Reading a nanobody interface with a bacterial serine aminopeptidase

The starting design is a 119-residue nanobody that lies across helices and loops of its target, a bacterial serine aminopeptidase S33 domain-containing protein. All structures and binding outcomes here are computer predictions, with nothing measured.

The target sequence: MPNYEEFDRDPELLTFIFYPRRGVDPCPSYASDVIIQAADEIFISCRFYSVDAGNPWILYFHGNGEIASDYDQIAPFYLQKKINLVVADYRGYGLSSGMPSLGNMLEDCHPIFTAVRKELSRQGYAGKLWIMGRSLGSLSALELAASHPDEINGIILESGFTSILPILRHLFLPPLADQSLLEQIRKEASELVGKIFLPALVIHGDRDTLVPLQEGRNLYEGLGSSQKRLLIIPNSDHNTIIFTHPDLYFGAISEFIEKTV

The starting nanobody: QVQLQESGGGLVQAGGSLRLSCAASGSIRNLNIAGWYRQAPGKLRELVAAINNLGVGLYADSVKGRFTISRDNAKNTVYLQMNSLKAEDTAVYYCNAIRVGRRDQDLYWGQGTQVTVSS

Structure prediction before any mutation:
């Protein structure tokens, strides 16, 4: 993972990067919550959505400002395609303990992955996972895909980017480190993305003003995968990407999973 | 929807002060980040200052110690107090704001206000 320590040493800067929201909606009948221990005194909440635990599973890292239970009304679109979903909350989000940093967001994805696989094995699922990240969550998905390629069937990146740096510029935060550090972080992120050879699906809206489409194109081009697709959803932005053309969005995910089982 | 309206720009002598205001049509408490950018002719738009919903301010190095960003939720307004103005501060100043939430993440821009610093 890229070295974000200079950003993590600035707690005021972290309050511009992360917008944690505590809380949880009650589980619908197709969901259950599992708490995992990610580190000493750090507990992460994950919401598991399924109607048939034997179907394929996506481990999902959500966007900034979201929590896992926000997906209660989205999960049925996955379930209708016979795709199960696990949504993980970063530190400080939902029911998860602690406070978020760039370092701990990327570090925690590993114990989350291990614990999710263990829980799914207990439920009778023997297959590999797909990893998905939306926006900020694309960084966690990329970290897992680079580190666990033999245990992952493919990755899906919605409104994603290669590192936090371009998003800080687009979200009006100045880089607080010298240019040589920024260049090193950019190189480390590009090298990480370039070492991902898994099948990949990159999805982006053409009207996204928070994460411009060019960031999705850069991510797509940087992936080392021989099997990769860039899907541009027309007339869609950062918020509406799943709602304007849901058959296109969920159909592409379903097809991708089917082809990469 | 949030609409942003800047005011308080104008002509000022070097060493002087101005206070820019940015009035938001919606509740300012729903905006996670508000900020000020500036653009001089032929230059790229650059960050001046930003303030989050916790009241934490961040500043460009060129304005630290001279400019102060603040927000008044009761007046639905974000302010930029600009002191010890210099000729290089001459630019159009734009207010912006970002909402970060449950698939409700939007970026809003004002139309800009001219600040001109004469020597």
């Amino acid at each position: 993972m890229p070295n974000y320590e200079e950003f993590d040493r600035d707690p005021e800067l972290l309050t511009f990067i992360f917008y944690p929201r505590r809380g949880v909606d009650p589980c619908p009948s197709y969901a259950s919550d599992v708490i995992i221990q990610a580190a000493d005194e750090i507990f992460i909440s994950c919401r598991f959505y399924s109607v048939d635990a034997g179907n394929p599973w996506i481990l999902y890292f959500h966007g900034n400002g979201e929590i896992a239970s926000d997906y209660d009304q989205i999960a049925p679109f996955y379930l209708q395609k016979k795709i199960n979903l696990v949504v993980a909350d970063y530190r400080g989000y939902g029911l998860s303990s602690g406070m978020p940093s760039l370092g701990n967001m990327l570090e925690d994805c590993h114990p989350i992955f291990t614990a999710v696989r263990k829980e799914l094995s207990r439920q009778g699922y023997a297959g590999k996972l797909w990893i998905m990240g939306r926006s900020l969550g694309s960084l966690s998905a990329l970290e897992l895909a680079a580190s666990h390629p033999d245990e992952i069937n493919g990755i899906i990146l919605e409104s994603g980017f290669t590192s936090i740096l371009p998003i800080l510029r687009h979200l009006f935060l100045p880089p607080l480190a010298d240019q040589s550090l920024l260049e090193q972080i950019r190189k480390e992120a590009s090298e990480l993305v370039g070492k991902i050879f898994l099948p990949a699906l990159v999805i982006h809206g053409d009207r996204d003003t928070l994460v411009p489409l060019q960031e999705g194109r850069n991510l797509y081009e940087g992936l080392g995968s021989s099997q990769k697709r860039l899907l541009i959803i027309p007339n869609s932005d950062h918020n509406t990407i799943i709602f304007t053309h849901p058959d296109l969005y969920f159909g592409a995910i379903s097809e991708f999973i089917e082809k990469t089982v | 929807q949030v609409q942003l309206q800047e005011s308080g720009g104008g002509l000022v002598q070097a060493g002087g002060s101005l206070r820019l205001s940015c009035a938001a049509s919606g509740s300012i408490r729903n905006l996670n980040i508000a900020g000020w950018y500036r653009q001089a002719p032929g230059k790229l738009r650059e960050l001046v200052a930003a303030i989050n919903n916790l009241g934490v301010g961040l500043y460009a190095d060129s304005v630290k110690g001279r400019f102060t960003i603040s927000r008044d939720n009761a007046k639905n307004t974000v302010y930029l107090q600009m002191n010890s103005l210099k000729a290089e501060d001459t630019a159009v100043y734009y207010c912006n704001a970002i909402r970060v939430g449950r698939r409700d993440q939007d970026l809003y821009w004002g139309q800009g206000t001219q600040v001109t610093v004469s020597s």

Residues are numbered sequentially along each chain, without an antibody numbering scheme. The binder's CDR1 and CDR2 loops cover target T15, F16 and Y19, while its framework residues Y37 and L47 meet the target loop around F172. From CDR3, R103 forms a salt bridge with target E158, and Q105 and D106 hydrogen-bond to target N239. Each candidate makes one swap in the best design so far and is compared with it.

What happens with Q105F, in CDR3? The swap is predicted to boost binding and is kept. Glutamine hydrogen-bonded to the backbone of target N64 and lay against L210 and H238. Phenylalanine gives up that bond but nestles among target Y19, L171 and L210, retaining the backbone hydrogen bond to N239. These largely nonpolar neighbours probably suit a ring better than an amide.

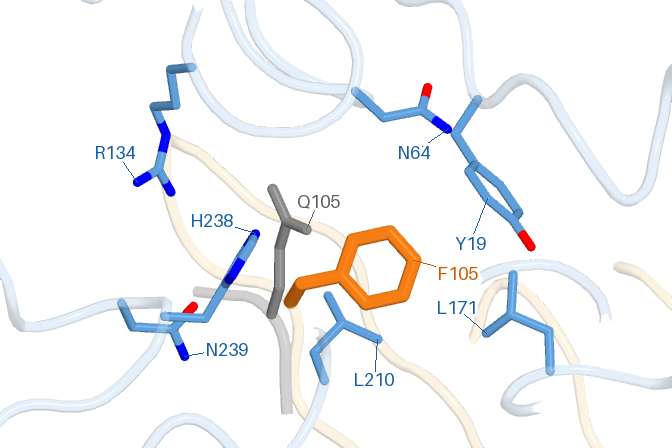
Q105F near target Y19, L171, L210 and N239, with the old side chain gray, the new one orange and target residues blue. Dashes in these pictures mark polar contacts in a single prediction; the discussion ignores those that don't recur across predictions.

How does R102G, also in CDR3, fare? It is predicted to be beneficial and carries forward. Arginine formed salt bridges with target D25 and D70 but sat close to the positive R21. Glycine only grazes this surface. Relief from repulsion, or from fitting a long charged chain here, may outweigh the lost bridges.

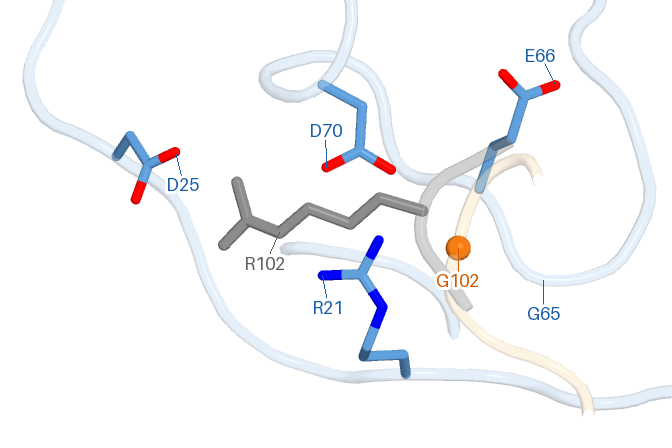
R102G beside target R21, D25, E66 and D70.

What about I98V, which shortens a CDR3 side chain by one carbon? This is predicted to be neutral, so isoleucine stays. Valine loses touch with target L171 but still meets F172, suggesting that the extra reach matters little.

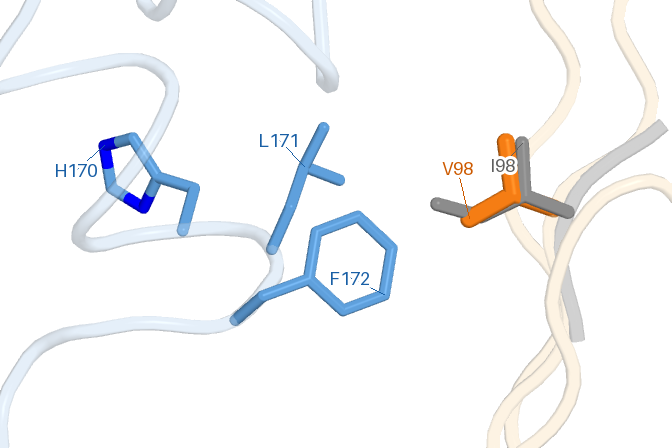
I98V near target H170, L171 and F172.

What does V100D do in the same loop? It is predicted to be severely damaging and is dropped. Valine rested against target Y19, whereas with aspartate the nanobody cannot be placed reliably, leaving no new contacts to read. A plausible cause is the cost of stripping water from a charge beside an aromatic ring.

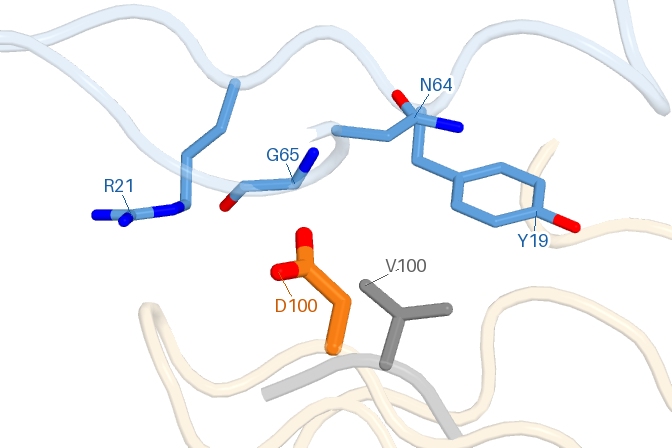
V100D with target Y19, R21, N64 and G65.

How does CDR1 respond to I33A? The swap is predicted to be advantageous and joins the best design so far. Isoleucine touched target F16, Y19 and F172. Alanine keeps both phenylalanines and lets go of Y19, while binder A50 now reaches F16. The smaller side chain may allow the surfaces to settle closer together.

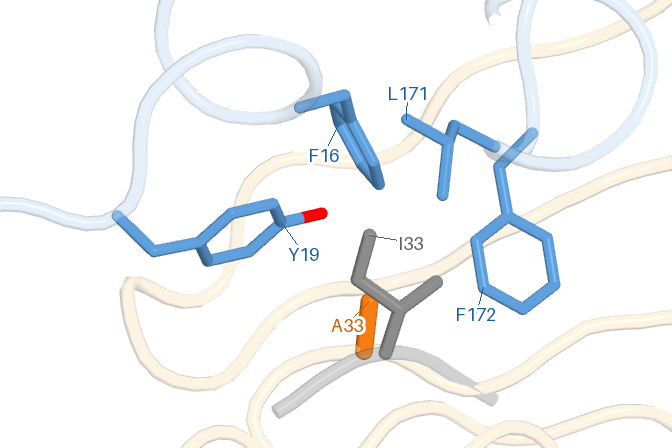
I33A among target F16, Y19, L171 and F172.

Does I51M, in CDR2, change anything? It is predicted to leave binding about the same and is not adopted. Both side chains only brush target F16, so methionine's flexibility seems to have little to act on.

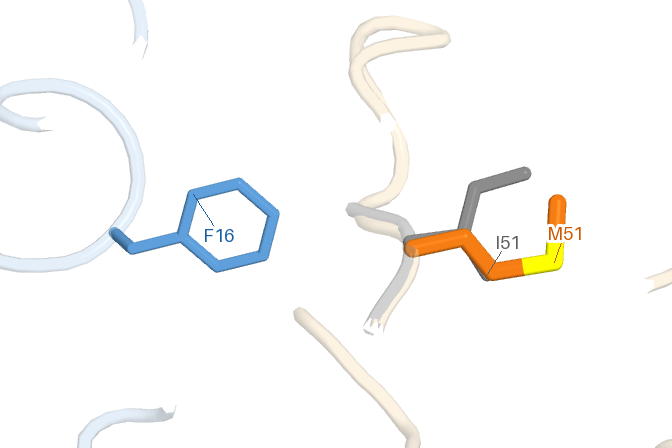
I51M near target F16.

What comes of N96L, at the base of CDR3? Leucine is predicted to be tolerated, without an advantage, so asparagine remains. It keeps the contact with target F172 and adds H170, while binder L58 gains target L13 and binder L107 gains target L210. More contacts need not mean stronger predicted binding.

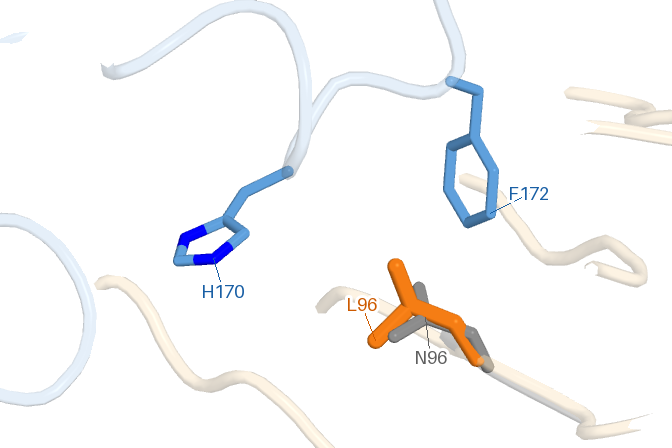
N96L beside target H170 and F172.

And D104N, which removes a negative charge from CDR3? This candidate is predicted to boost binding and becomes the best design so far. Both residues lie against target N239, so the direct contact does not explain the gain. Elsewhere, binder N96 gains a hydrogen bond to the backbone of target H170, and binder R103 and L107 pick up target Y71 and L210 respectively, although R103 loses F243. The neutral amide may help the loop seat itself.

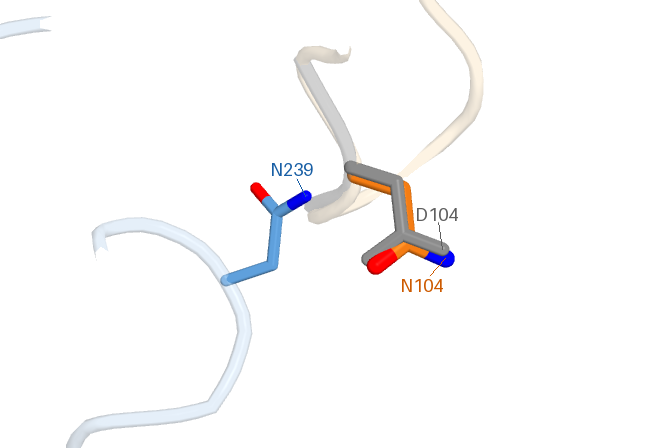
D104N next to target N239.

How does an aromatic ring fare at position 100, with V100Y? It is predicted to diminish binding, and valine stays. Tyrosine keeps target Y19 and extends to N64 and G65, but binder Y37 loses its hydrogen bonds to the backbone of target H170 and F172. The added bulk may shift the nanobody enough to loosen that framework grip.

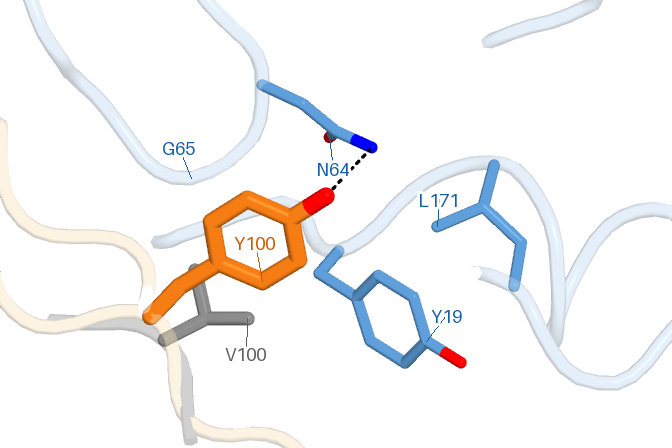
V100Y with target Y19, N64, G65 and L171.

What about V100F, the same ring without its hydroxyl? This too is predicted to be deleterious and is set aside. Phenylalanine reaches the same target residues as tyrosine, and binder Y37 loses the same bonds, which points to size over the hydroxyl as the cause. Together with the aspartate result, this suggests a site suited to something compact and nonpolar.

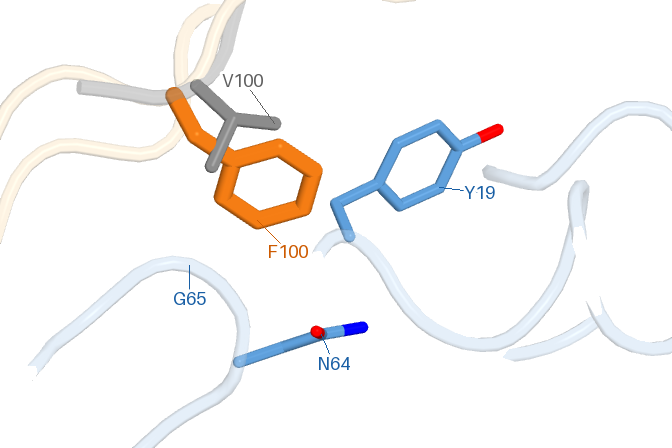
V100F with target Y19, N64 and G65.

What follows from G35L, in CDR1? The swap is predicted to be damaging, so glycine is retained. Glycine skimmed target F172, and leucine merely skims L171. Meanwhile, binder A33 loses F172, and binder Y37 loses its hydrogen bonds to the backbone of target R169 and H170. A side chain here seems to disturb how its neighbours meet that loop.

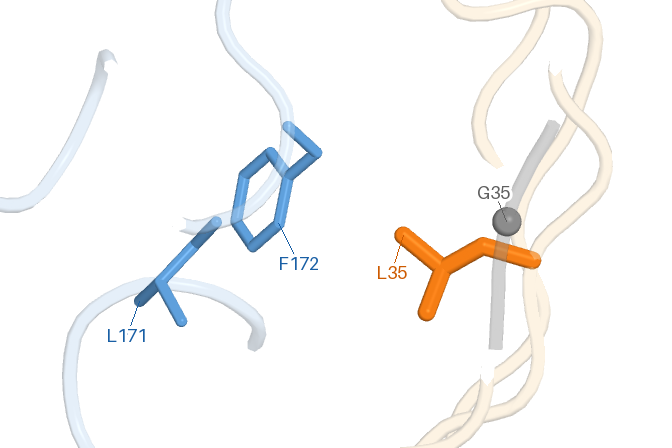
G35L near target L171 and F172.

How does G102Y compare with the glycine now in place? It is predicted to be neutral and is not carried forward. Tyrosine leans on target D70 and hydrogen-bonds to its backbone, where glycine made only glancing contact. However, binder R103 loses its backbone hydrogen bond to target R134 and its contact with I242. Since a large residue fits, the earlier predicted gain probably owed more to removing arginine's charge than its bulk.

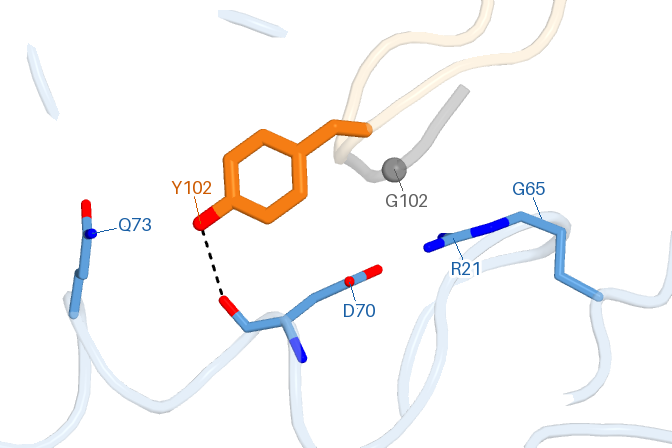
G102Y beside target R21, G65, D70 and Q73.

What is the effect of L58R, in CDR2? Arginine is predicted to diminish binding, and leucine stays. It preserves leucine's contacts with target L13 and F16 and adds a salt bridge to D10, but binder Y37 loses its hold on target H170. The new bridge apparently cannot repay that loss and the cost of putting a charge by a nonpolar patch.

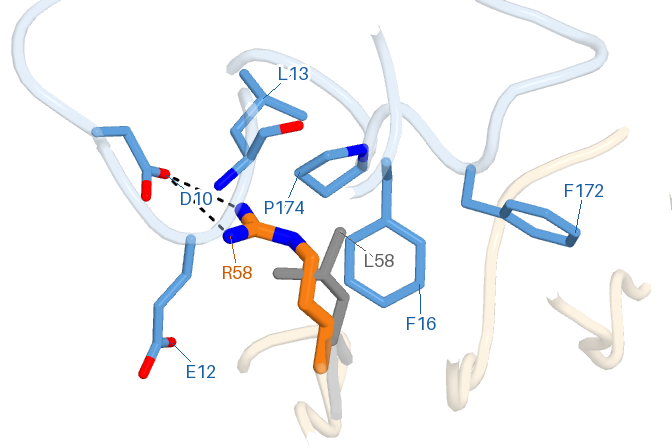
L58R near target D10, E12, L13 and F16.

What does I98L do by moving a side-chain branch? It is predicted to be tolerated with no real gain, so isoleucine remains. In the best design so far, isoleucine touches target Y19 and F172, and leucine adds L171. As with valine, the exact nonpolar shape appears unimportant.

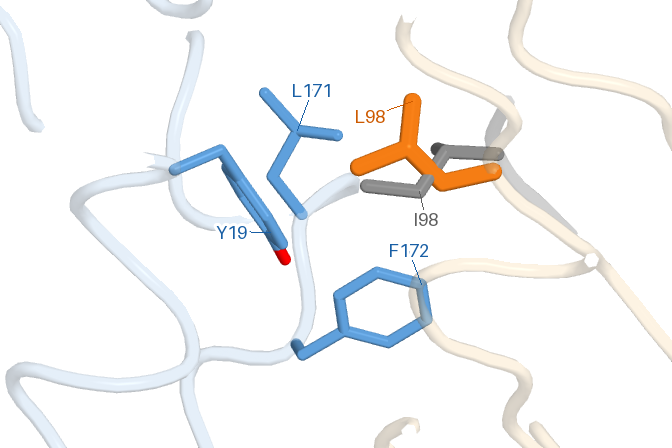
I98L among target Y19, L171 and F172.

How about the same exchange in CDR2, I51L? The swap is predicted to be neutral and is left out. Like isoleucine and methionine, leucine hardly reaches target F16, consistent with a position at the margin of the interface.

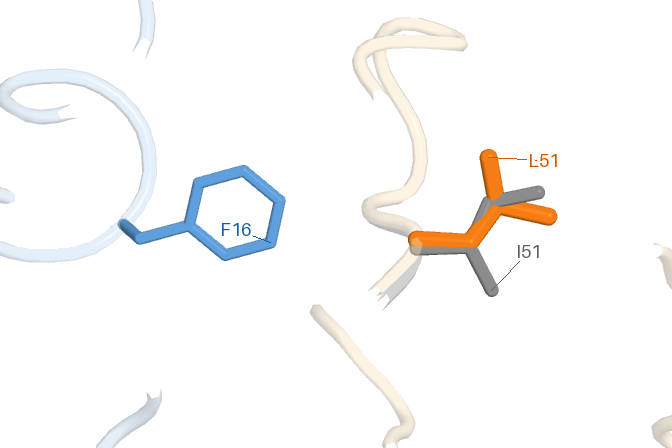
I51L near target F16.

What happens with serine at position 35, in G35S? It is predicted to be deleterious and is not kept. Glycine's light touch on target F172 gives way to no consistent contact, and binder A33 and Y37 suffer the same losses as with leucine. Because a small polar residue and a larger nonpolar one both cause this, the position probably favors having no side chain.

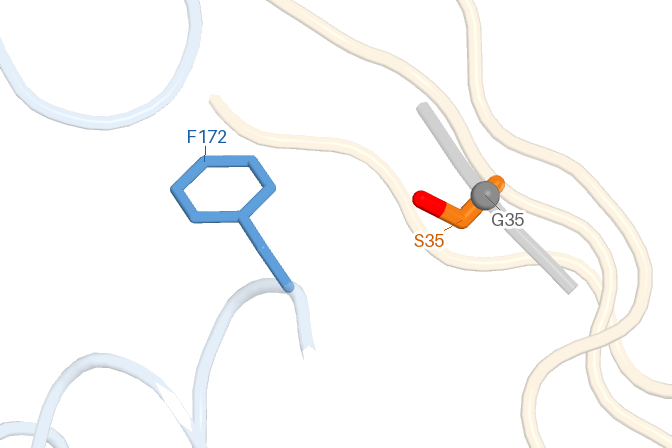
G35S near target F172.

The best design overall combines Q105F, R102G, I33A and D104N. It is predicted to bind far better than the start, with a confidently modelled interface.

Its sequence: QVQLQESGGGLVQAGGSLRLSCAASGSIRNLNAAGWYRQAPGKLRELVAAINNLGVGLYADSVKGRFTISRDNAKNTVYLQMNSLKAEDTAVYYCNAIRVGGRNFDLYWGQGTQVTVSS

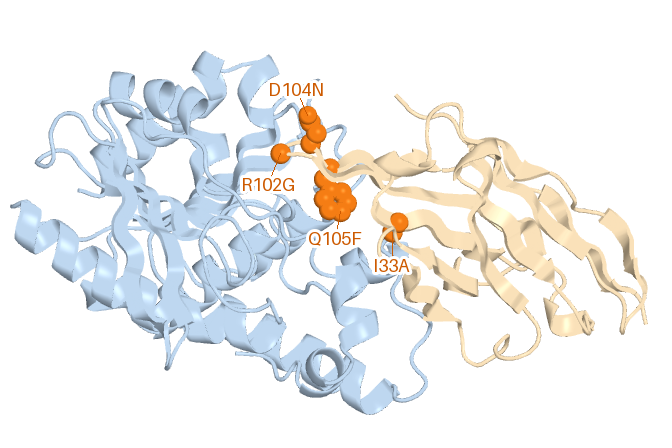
The final complex, with the target pale blue, the binder pale orange and side chains that differ from the start as orange spheres.

The predictions favor a binder that fits closely over target F16, Y19 and F172, with a small alanine at 33, glycine at 35, a compact nonpolar residue at 100 and leucine at 58. Position 98 accepts several aliphatic side chains, and 51 shows little preference among those tried. In CDR3, they favor phenylalanine at 105 against target Y19, L171 and L210, asparagine over aspartate at 104, and an uncharged residue at 102.

Binder Y37 bonds to the backbone of target R169, H170 and F172, binder R103 pairs with target E158, and binder D106 bonds to target N239. These look worth preserving, although none was swapped. The predictions argue against aspartate or aromatic bulk at 100, arginine at 58 or 102, adding a side chain at 35, and new contacts that come at the expense of Y37's grip on the target loop.